# A minibinder interface on an armadillo repeat protein

The target is an armadillo repeat-containing protein from land plants (Embryophyta).

Target sequence: MFSNEGRQKERTGKYGTPRVEYLQELVTEFQQTVSEEAKEQIVAHLANFGYDPLNYEYLRQLHVLDLFLDCLTEPNEKLVEFGVGGISNCCPDPANAAAIVSSGGIPLLVSCLSSAVENTVLSTITSLYYLCTPSTSKEILDPLVVEAIRGFANSDANCRSRNVARAFIEKFVDGRRLCSK

Starting binder: MYEEIVREFIKELFDFYPDADPVKDIPAYMILLEQYLEEEFPDLTEEEIEELVEIGREIALELLQ

Modelled complex:
């Protein structure tokens, strides 16, 4: 009977903005600011909304997934890191995953496998893991992509990326088990 | 029964990676949990593992509070 939306509206009556309007303000400020530090803070903040299911539809409605994808080609490595981090937070949701794929996200993520930034690589492999379905497997399991991920699976450099890469290889390459979603 | 096993696994991941940003790492941790459940409990179906991974995500979010 009671809902979180009613409580959210109550909060905005004091010092807040309705959640969707707040998210829109962040997107607008990101588009308008010339400050790289402000952009970094905004995209990191938006990324944190991405793993809460209550925000999934708002993020799609406001095209925040496209904002994250736009960050992946920026020369600013912090924007790339936070953008791919936002994508990885959203990918576990099938509707978000479908939106990311339809927006051309897979080639952009594949390019991020070349990053020297540990968190970028981790978030990239994590995203590709969740995006790997029967309909995307030919693109994601391209031999060059698999070779790159296998390189991380065999690396001593970072336990997190190595372990996630090993999980990827075991599930999709060695075990050939794809998400049925 | 399995929920307690999942909770302990998530706590160990948080302890093992103390410098990581746990909010950004939750999706990666769920991949590692999935692999662990497949290896430790091979009789679980894919659907049962998916349910336990979802419980693990909820536990991870709870522990961050």
């Amino acid at each position: 009977m009671f809902s979180n939306e009613g409580r959210q509206k109550e909060r905005t009556g004091k010092y807040g903005t309705p959640r969707v309007e707040y998210l829109q303000e962040l997107v607008t400020e990101f588009q308008q600011t010339v400050s790289e530090e402000a952009k970094e803070q905004i995209v990191a903040h938006l990324a944190n909304f991405g793993y809460d299911p209550l925000n999934y539809e708002y993020l799609r409605q406001l095209h925040v997934l496209d904002l994250f994808l736009d960050c992946l080609t920026e020369p600013n490595e912090k924007l790339v890191e936070f953008g791919v981090g936002g994508i990885s937070n959203c990918c576990p949701d099938p509707a978000n995953a479908a939106a990311i794929v339809s927006s051309g996200g897979i080639p952009l993520l594949v390019s991020c496998l070349s990053s020297a930034v540990e968190n970028t690589v981790l978030s990239t492999i994590t995203s590709l893991y969740y995006l790997c379905t029967p309909s995307t497997s030919k693109e994601i399991l391209d031999p060059l992509v698999v070779e790159a991920i296998r390189g991380f699976a065999n690396s001593d450099a970072n336990c997190r990326s190595r372990n996630v890469a090993r999980a990827f290889i075991e599930k999709f390459v060695d075990g050939r088990r794809l998400c049925s979603k | 029964m399995y929920e307690e096993i999942v909770r302990e696994f998530i706590k160990e991941l948080f302890d093992f990676y103390p410098d990581a940003d746990p909010v950004k790492d939750i999706p990666a941790y769920m991949i590692l949990l999935e692999q662990y459940l497949e290896e430790e409990f091979p009789d679980l179906t894919e659907e049962e593992i998916e349910e336990l991974v979802e419980i693990g995500r909820e536990i991870a979010l709870e522990l961050l509070q």

Every structure and every effect on binding described here is a computed prediction, not a measurement.

## Along the binder's second helix

The first design carries Ile31Thr + Glu34Gly and is predicted to bind far more weakly than the starting binder, which remains the template. Ile31 lies against the target's Thr126, Tyr129 and Tyr130, while Glu34 hydrogen-bonds to Tyr129 and forms a salt bridge with Lys171. The variant cannot be placed reliably. Threonine offers less nonpolar surface, and glycine removes the charge and favors helices poorly, so either could be responsible.

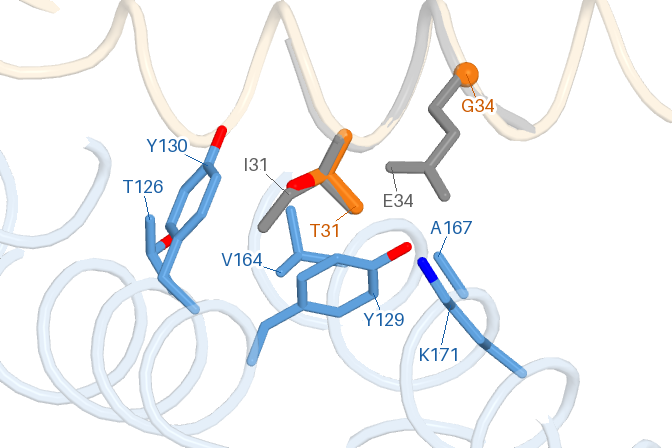
Ile31Thr + Glu34Gly laid onto the template's pose near the target's Tyr129, Tyr130 and Lys171, with old side chains gray, new ones orange and target residues blue. Throughout, dashed lines are the polar contacts of just the one model drawn; the description keeps to bonds found in a majority of the models.

With Glu34Arg + Glu39Leu, computed binding also drops steeply, and the model finds no convincing arrangement. Leucine removes a negative charge near the target's Glu170, but arginine puts a positive one where Glu34 pairs with Lys171. Repulsion there is a plausible cause.

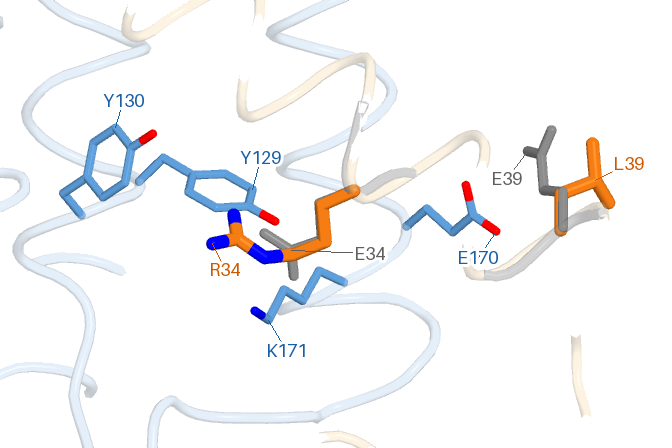
Glu34Arg + Glu39Leu laid onto the template's pose beside the target's Tyr129, Glu170 and Lys171.

Val23Arg + Lys24Asn is expected to enhance affinity and becomes the template. Valine rests against the target's Asn48 and Tyr51, and arginine keeps the Tyr51 contact. Position 24 only brushes the target, as lysine or as asparagine. The contacts offer no clear explanation for the gain.

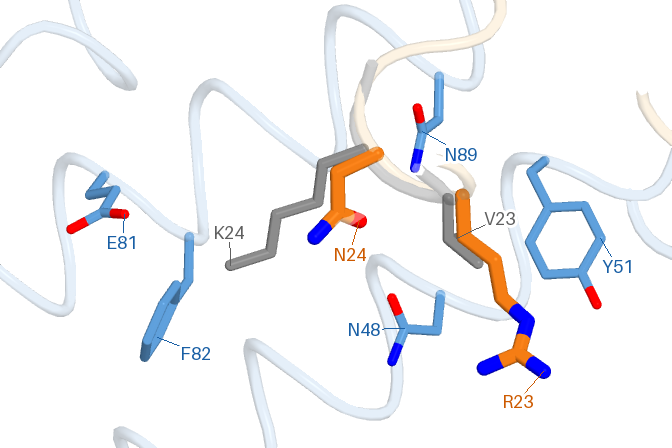
Val23Arg + Lys24Asn near the target's Asn48, Tyr51 and Asn89.

Asn24Tyr + Glu38Gln ranks lower. Tyrosine reaches much further than asparagine, hydrogen-bonding to the target's Glu81 and meeting Phe82, Gly85 and Asn119. Position 38 stays unengaged, and the binder's Phe16 leaves the target's Asn158. A larger footprint need not improve a design.

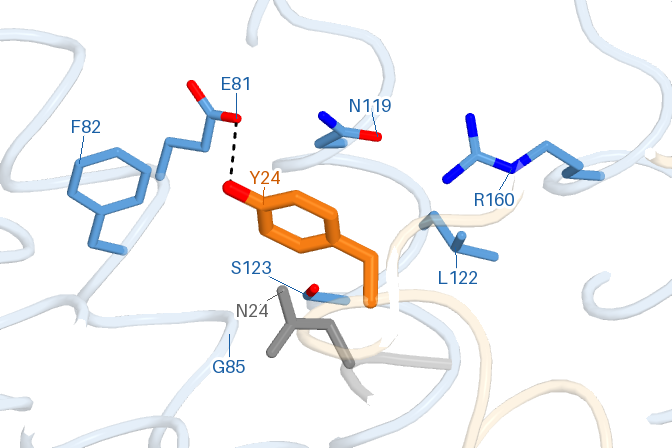
Asn24Tyr among the target's Glu81, Phe82, Gly85 and Asn119.

Ala28Pro + Gln35Pro is expected to be a much weaker binder. Pro28 keeps alanine's contact with the target's Leu122 and adds Thr126, but Pro35 gives up glutamine's contact with Ala167 and hydrogen bond to Glu170. The binder moves, and its Ala20 and Asp25 no longer rest against the target's Arg160. Proline lacks the backbone amide hydrogen that a helix relies on, so distortion is a likely cause.

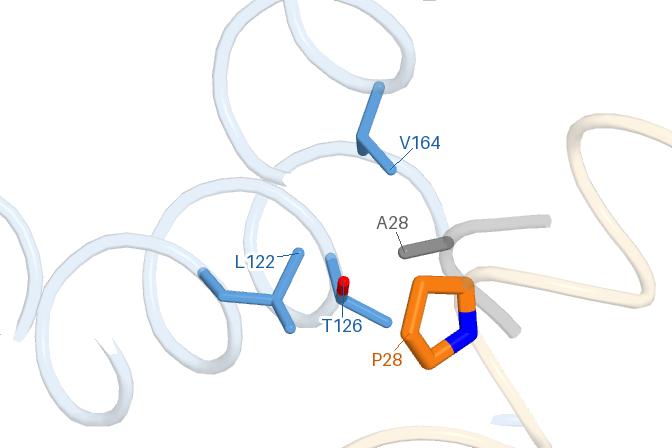
Ala28Pro beside the target's Leu122 and Thr126.

Pro27Tyr + Glu39Asn leaves predicted binding about the same, so the template stays. Pro27 sits against the target's Ser88 and Asn89. Tyrosine preserves its backbone hydrogen bond to Tyr130, reaches Pro92, and hydrogen-bonds to Tyr56 and the Tyr51 backbone. Asn39 removes the negative charge near Glu170. These attractive-looking changes bring no net benefit.

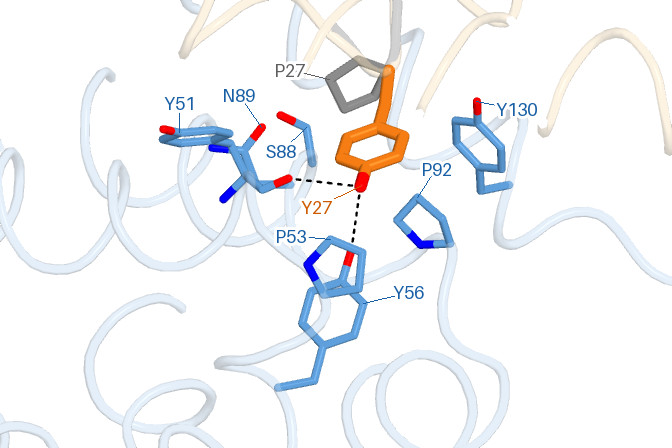
Pro27Tyr near the target's Tyr51, Tyr56, Pro92 and Tyr130.

## The binder's loop and the target's Arg160 and Tyr51

Computed binding goes down with Tyr17Gln + Asp25Leu. The loop residue Tyr17 lies against the target's Cys159 and Arg160 and hydrogen-bonds to Asn163, whereas glutamine keeps only Arg160. Leucine cannot reproduce Asp25's salt bridge to that arginine. New hydrogen bonds from binder residues 23 and 24 to the target's Asn89 apparently fail to compensate.

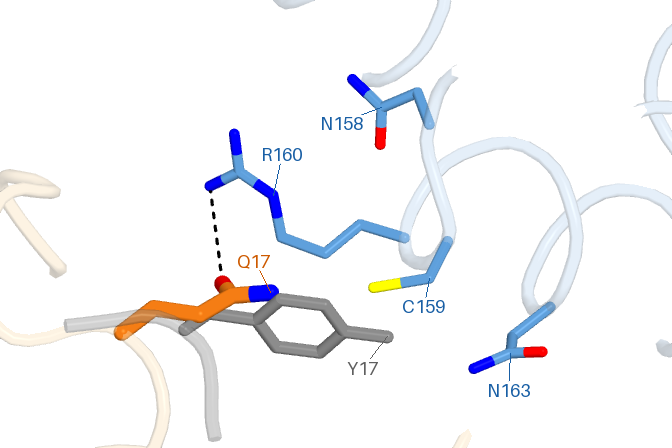
Tyr17Gln beside the target's Cys159, Arg160 and Asn163.

Tyr17Phe + Met30Ala is also predicted to bind more weakly. Phenylalanine retains the contacts with the target's Cys159 and Arg160 but has no hydroxyl for Asn163, and the binder's Asp25 fits less closely against Arg160. Position 30 grazes the target's Tyr130 before and after. The hydroxyl may matter, although this design does not isolate it.

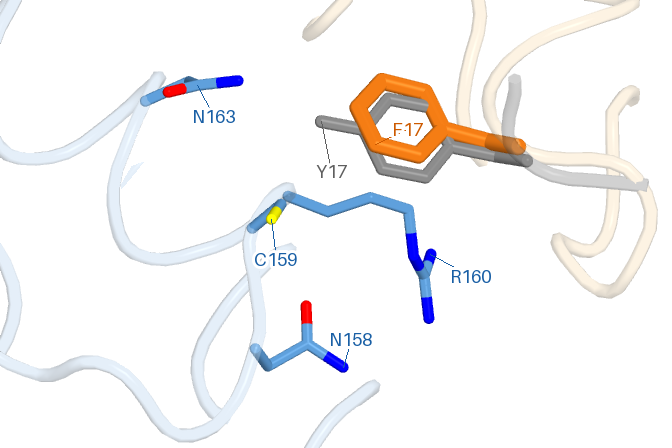
Tyr17Phe near the target's Cys159, Arg160 and Asn163.

Glu46Asp + Leu61Val, both in the third helix, ranks level with the template and is not retained. Valine meets the target's Tyr51 as leucine does, and position 46 goes from no lasting contact to a faint one with Lys181. Some packing around the target's Asn158 and Arg160 disappears without evident cost.

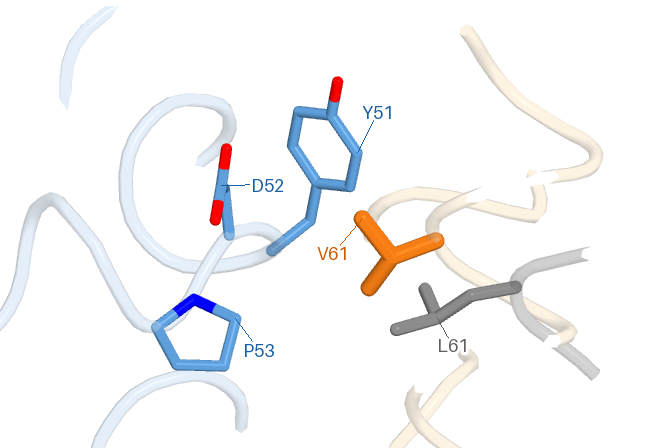
Leu61Val near the target's Tyr51, Asp52 and Pro53.

Tyr17Glu + Leu61Tyr is expected to reduce affinity. Tyr61 maintains the contact with the target's Tyr51, but Glu17 scarcely reaches Arg160, despite their opposite charges, and loses Cys159 and Asn163. The binder's Ala28 also leaves the target's Leu122. Each design lacking Tyr17 ranks lower, suggesting that its ring and hydroxyl together suit this site.

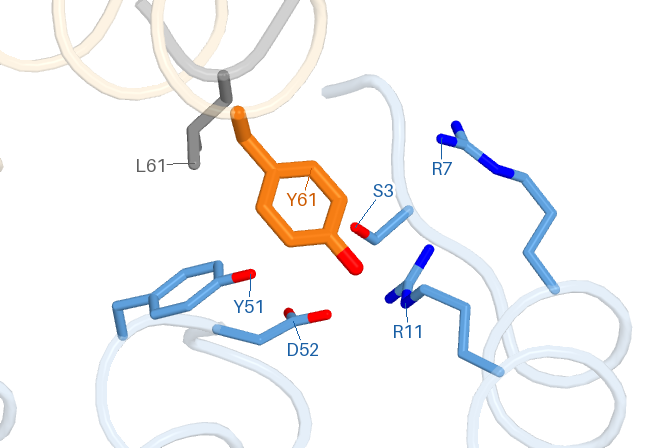
Leu61Tyr near the target's Tyr51 and Asp52.

## Both ends of the second helix

Arg23Leu + Gln35Thr makes little difference to computed binding, and the template stands. Leucine lies against the target's Tyr51 as arginine does, while threonine loses glutamine's hydrogen bond to Glu170 and only skims Ala167. Neither the positive charge nor that bond appears essential.

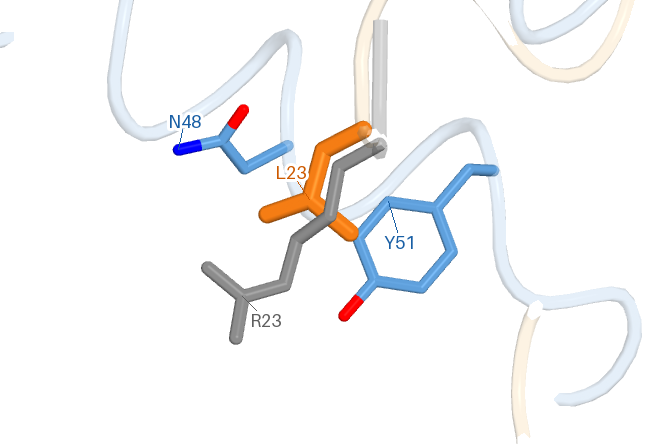
Arg23Leu beside the target's Asn48 and Tyr51.

Pro27Glu + Glu39Leu ranks far lower and yields no dependable complex. Glutamate would put a charge into proline's snug, uncharged site by the target's Ser88, Asn89 and Tyr130, which may be costly. However, both designs containing Glu39Leu fare very poorly, so the leucine near the target's Glu170 is also suspect.

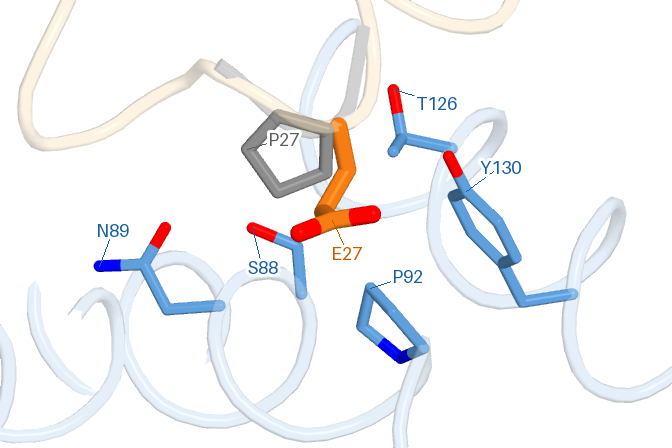
Pro27Glu laid onto the template's pose among the target's Ser88, Asn89 and Tyr130.

Asp21Asn + Gln35Val is predicted to bind more tightly and becomes the template. In the loop, Asn21 meets the target's Phe82, where aspartate makes no lasting contact. Val35 keeps Ala167 but gives up the Glu170 hydrogen bond. The binder settles differently: its Asp19 gains a hydrogen bond to the target's Asn119 and a salt bridge with Arg160, and its Asn24 meets Gly85, while Tyr17 loses its bond to the target's Asn163. This repositioning may underlie the gain.

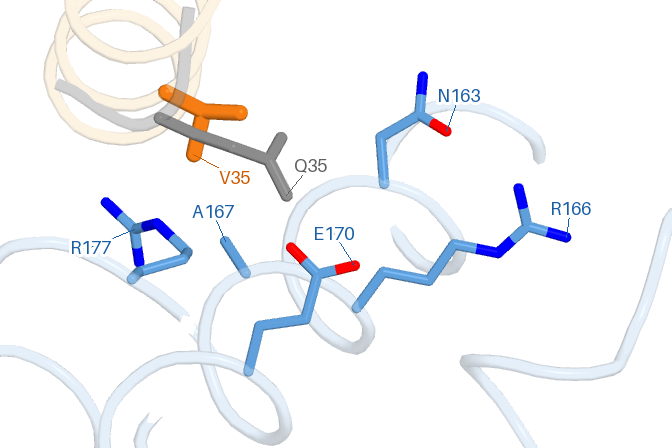
Gln35Val near the target's Ala167 and Glu170.

## The third helix and the edges of the site

Computed binding goes up with Arg57His + Leu61Val, and both mutations enter the template. Like arginine, histidine rests on the target's Pro53 and hydrogen-bonds to the Tyr51 backbone. Val61 adds Asp52 to leucine's Tyr51 contact. The binder's Ile26 now reaches the target's Tyr51 and its Pro27 reaches Thr126, although Arg23 loses a hydrogen bond to Tyr51. Shorter side chains may allow a closer approach, but Leu61Val brought no gain in its earlier pairing.

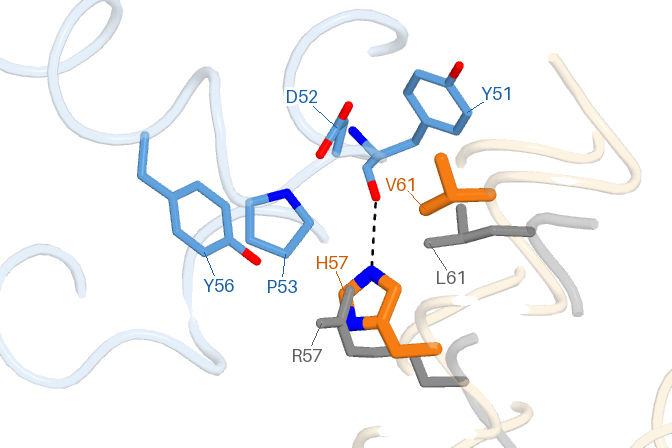
Arg57His + Leu61Val beside the target's Tyr51, Asp52 and Pro53.

Tyr29Trp + Glu46Ile is expected to be a weaker binder. Tyr29 lies against the target's Arg160 and hydrogen-bonds to it, whereas tryptophan disengages. Ile46 keeps the target's Ser180 and gains Leu178 but loses glutamate's hydrogen bond to the Lys181 backbone. The binder's Asp19 also loses its bonds to Asn119 and Arg160, so disruption around that arginine is a plausible explanation.

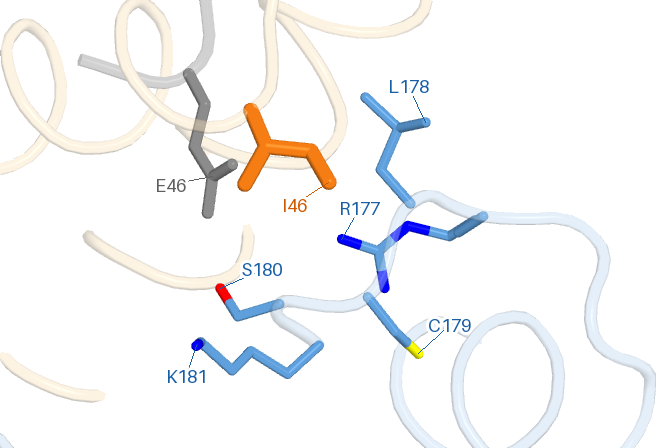
Glu46Ile near the target's Leu178, Ser180 and Lys181.

Predicted affinity falls with Glu38Ala + Leu64Met. Alanine loses glutamate's contact with the target's Leu178 and only grazes Arg177, while methionine meets Tyr51 more fully than leucine does. This small exchange does not clearly explain the decline.

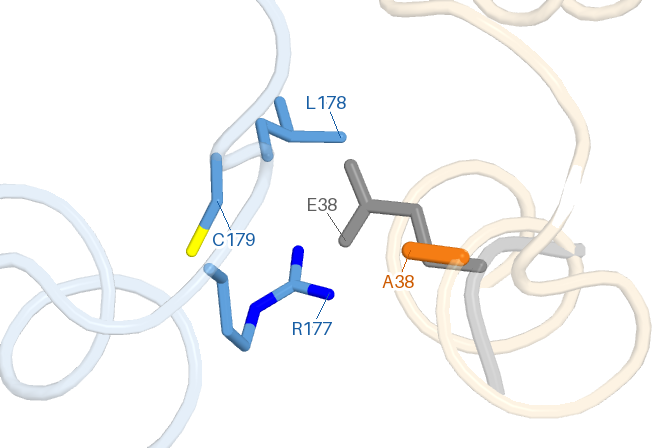
Glu38Ala near the target's Arg177 and Leu178.

Glu38Arg + Glu46Asp ranks about the same as the template and is not adopted. Both positions release the target's C-terminal tail, residue 38 leaving Leu178 and residue 46 leaving Ser180 and Lys181. These contacts therefore seem to contribute little.

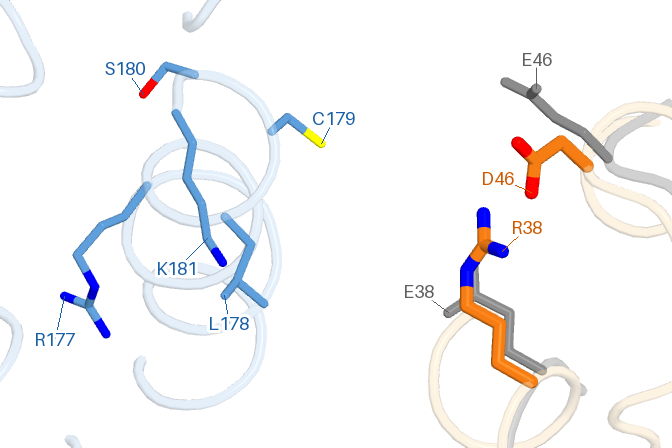
Glu38Arg + Glu46Asp beside the target's Leu178, Ser180 and Lys181.

## What the target asks of a binder

The best design combines Val23Arg + Lys24Asn, Asp21Asn + Gln35Val and Arg57His + Leu61Val. It is predicted to bind far more tightly than the starting binder, with a confidently modelled interface.

Final binder: MYEEIVREFIKELFDFYPDANPRNDIPAYMILLEVYLEEEFPDLTEEEIEELVEIGHEIAVELLQ

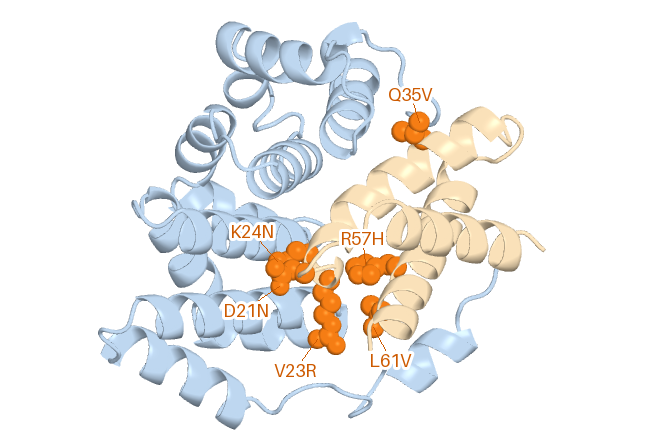
The final complex, with the target pale blue, the binder pale orange and side chains that differ from the start shown as orange spheres.

Because mutations come in pairs, preferences at single positions remain inferences. The predictions favor a central helix with a nonpolar face: binder residues Pro27, Ala28, Ile31 and Leu32 cover the target's Leu122, Thr126, Tyr129, Tyr130 and Val164. Beside them, an acidic residue at position 34 suits the target's Tyr129 and Lys171.

Around the target's Arg160, the predictions favor binder tyrosines at 17 and 29 and aspartates at 19 and 25. Its Tyr51 region accepts arginine or leucine at binder position 23, together with Ile26 and the compact His57 and Val61. Asn24 supplies a small polar side chain for the target's Asn89. Asn21 and Val35 accompany a favorable repositioning, though neither is a main contact in the final model.

The predictions argue against prolines at binder positions 28 and 35, replacing Tyr17, Tyr29 or Glu34, and the combination of Glu27 with Leu39. Added bulk at 24 or 27 brings more contact without a predicted benefit in the pairs tried, and the target's tail appears to offer little.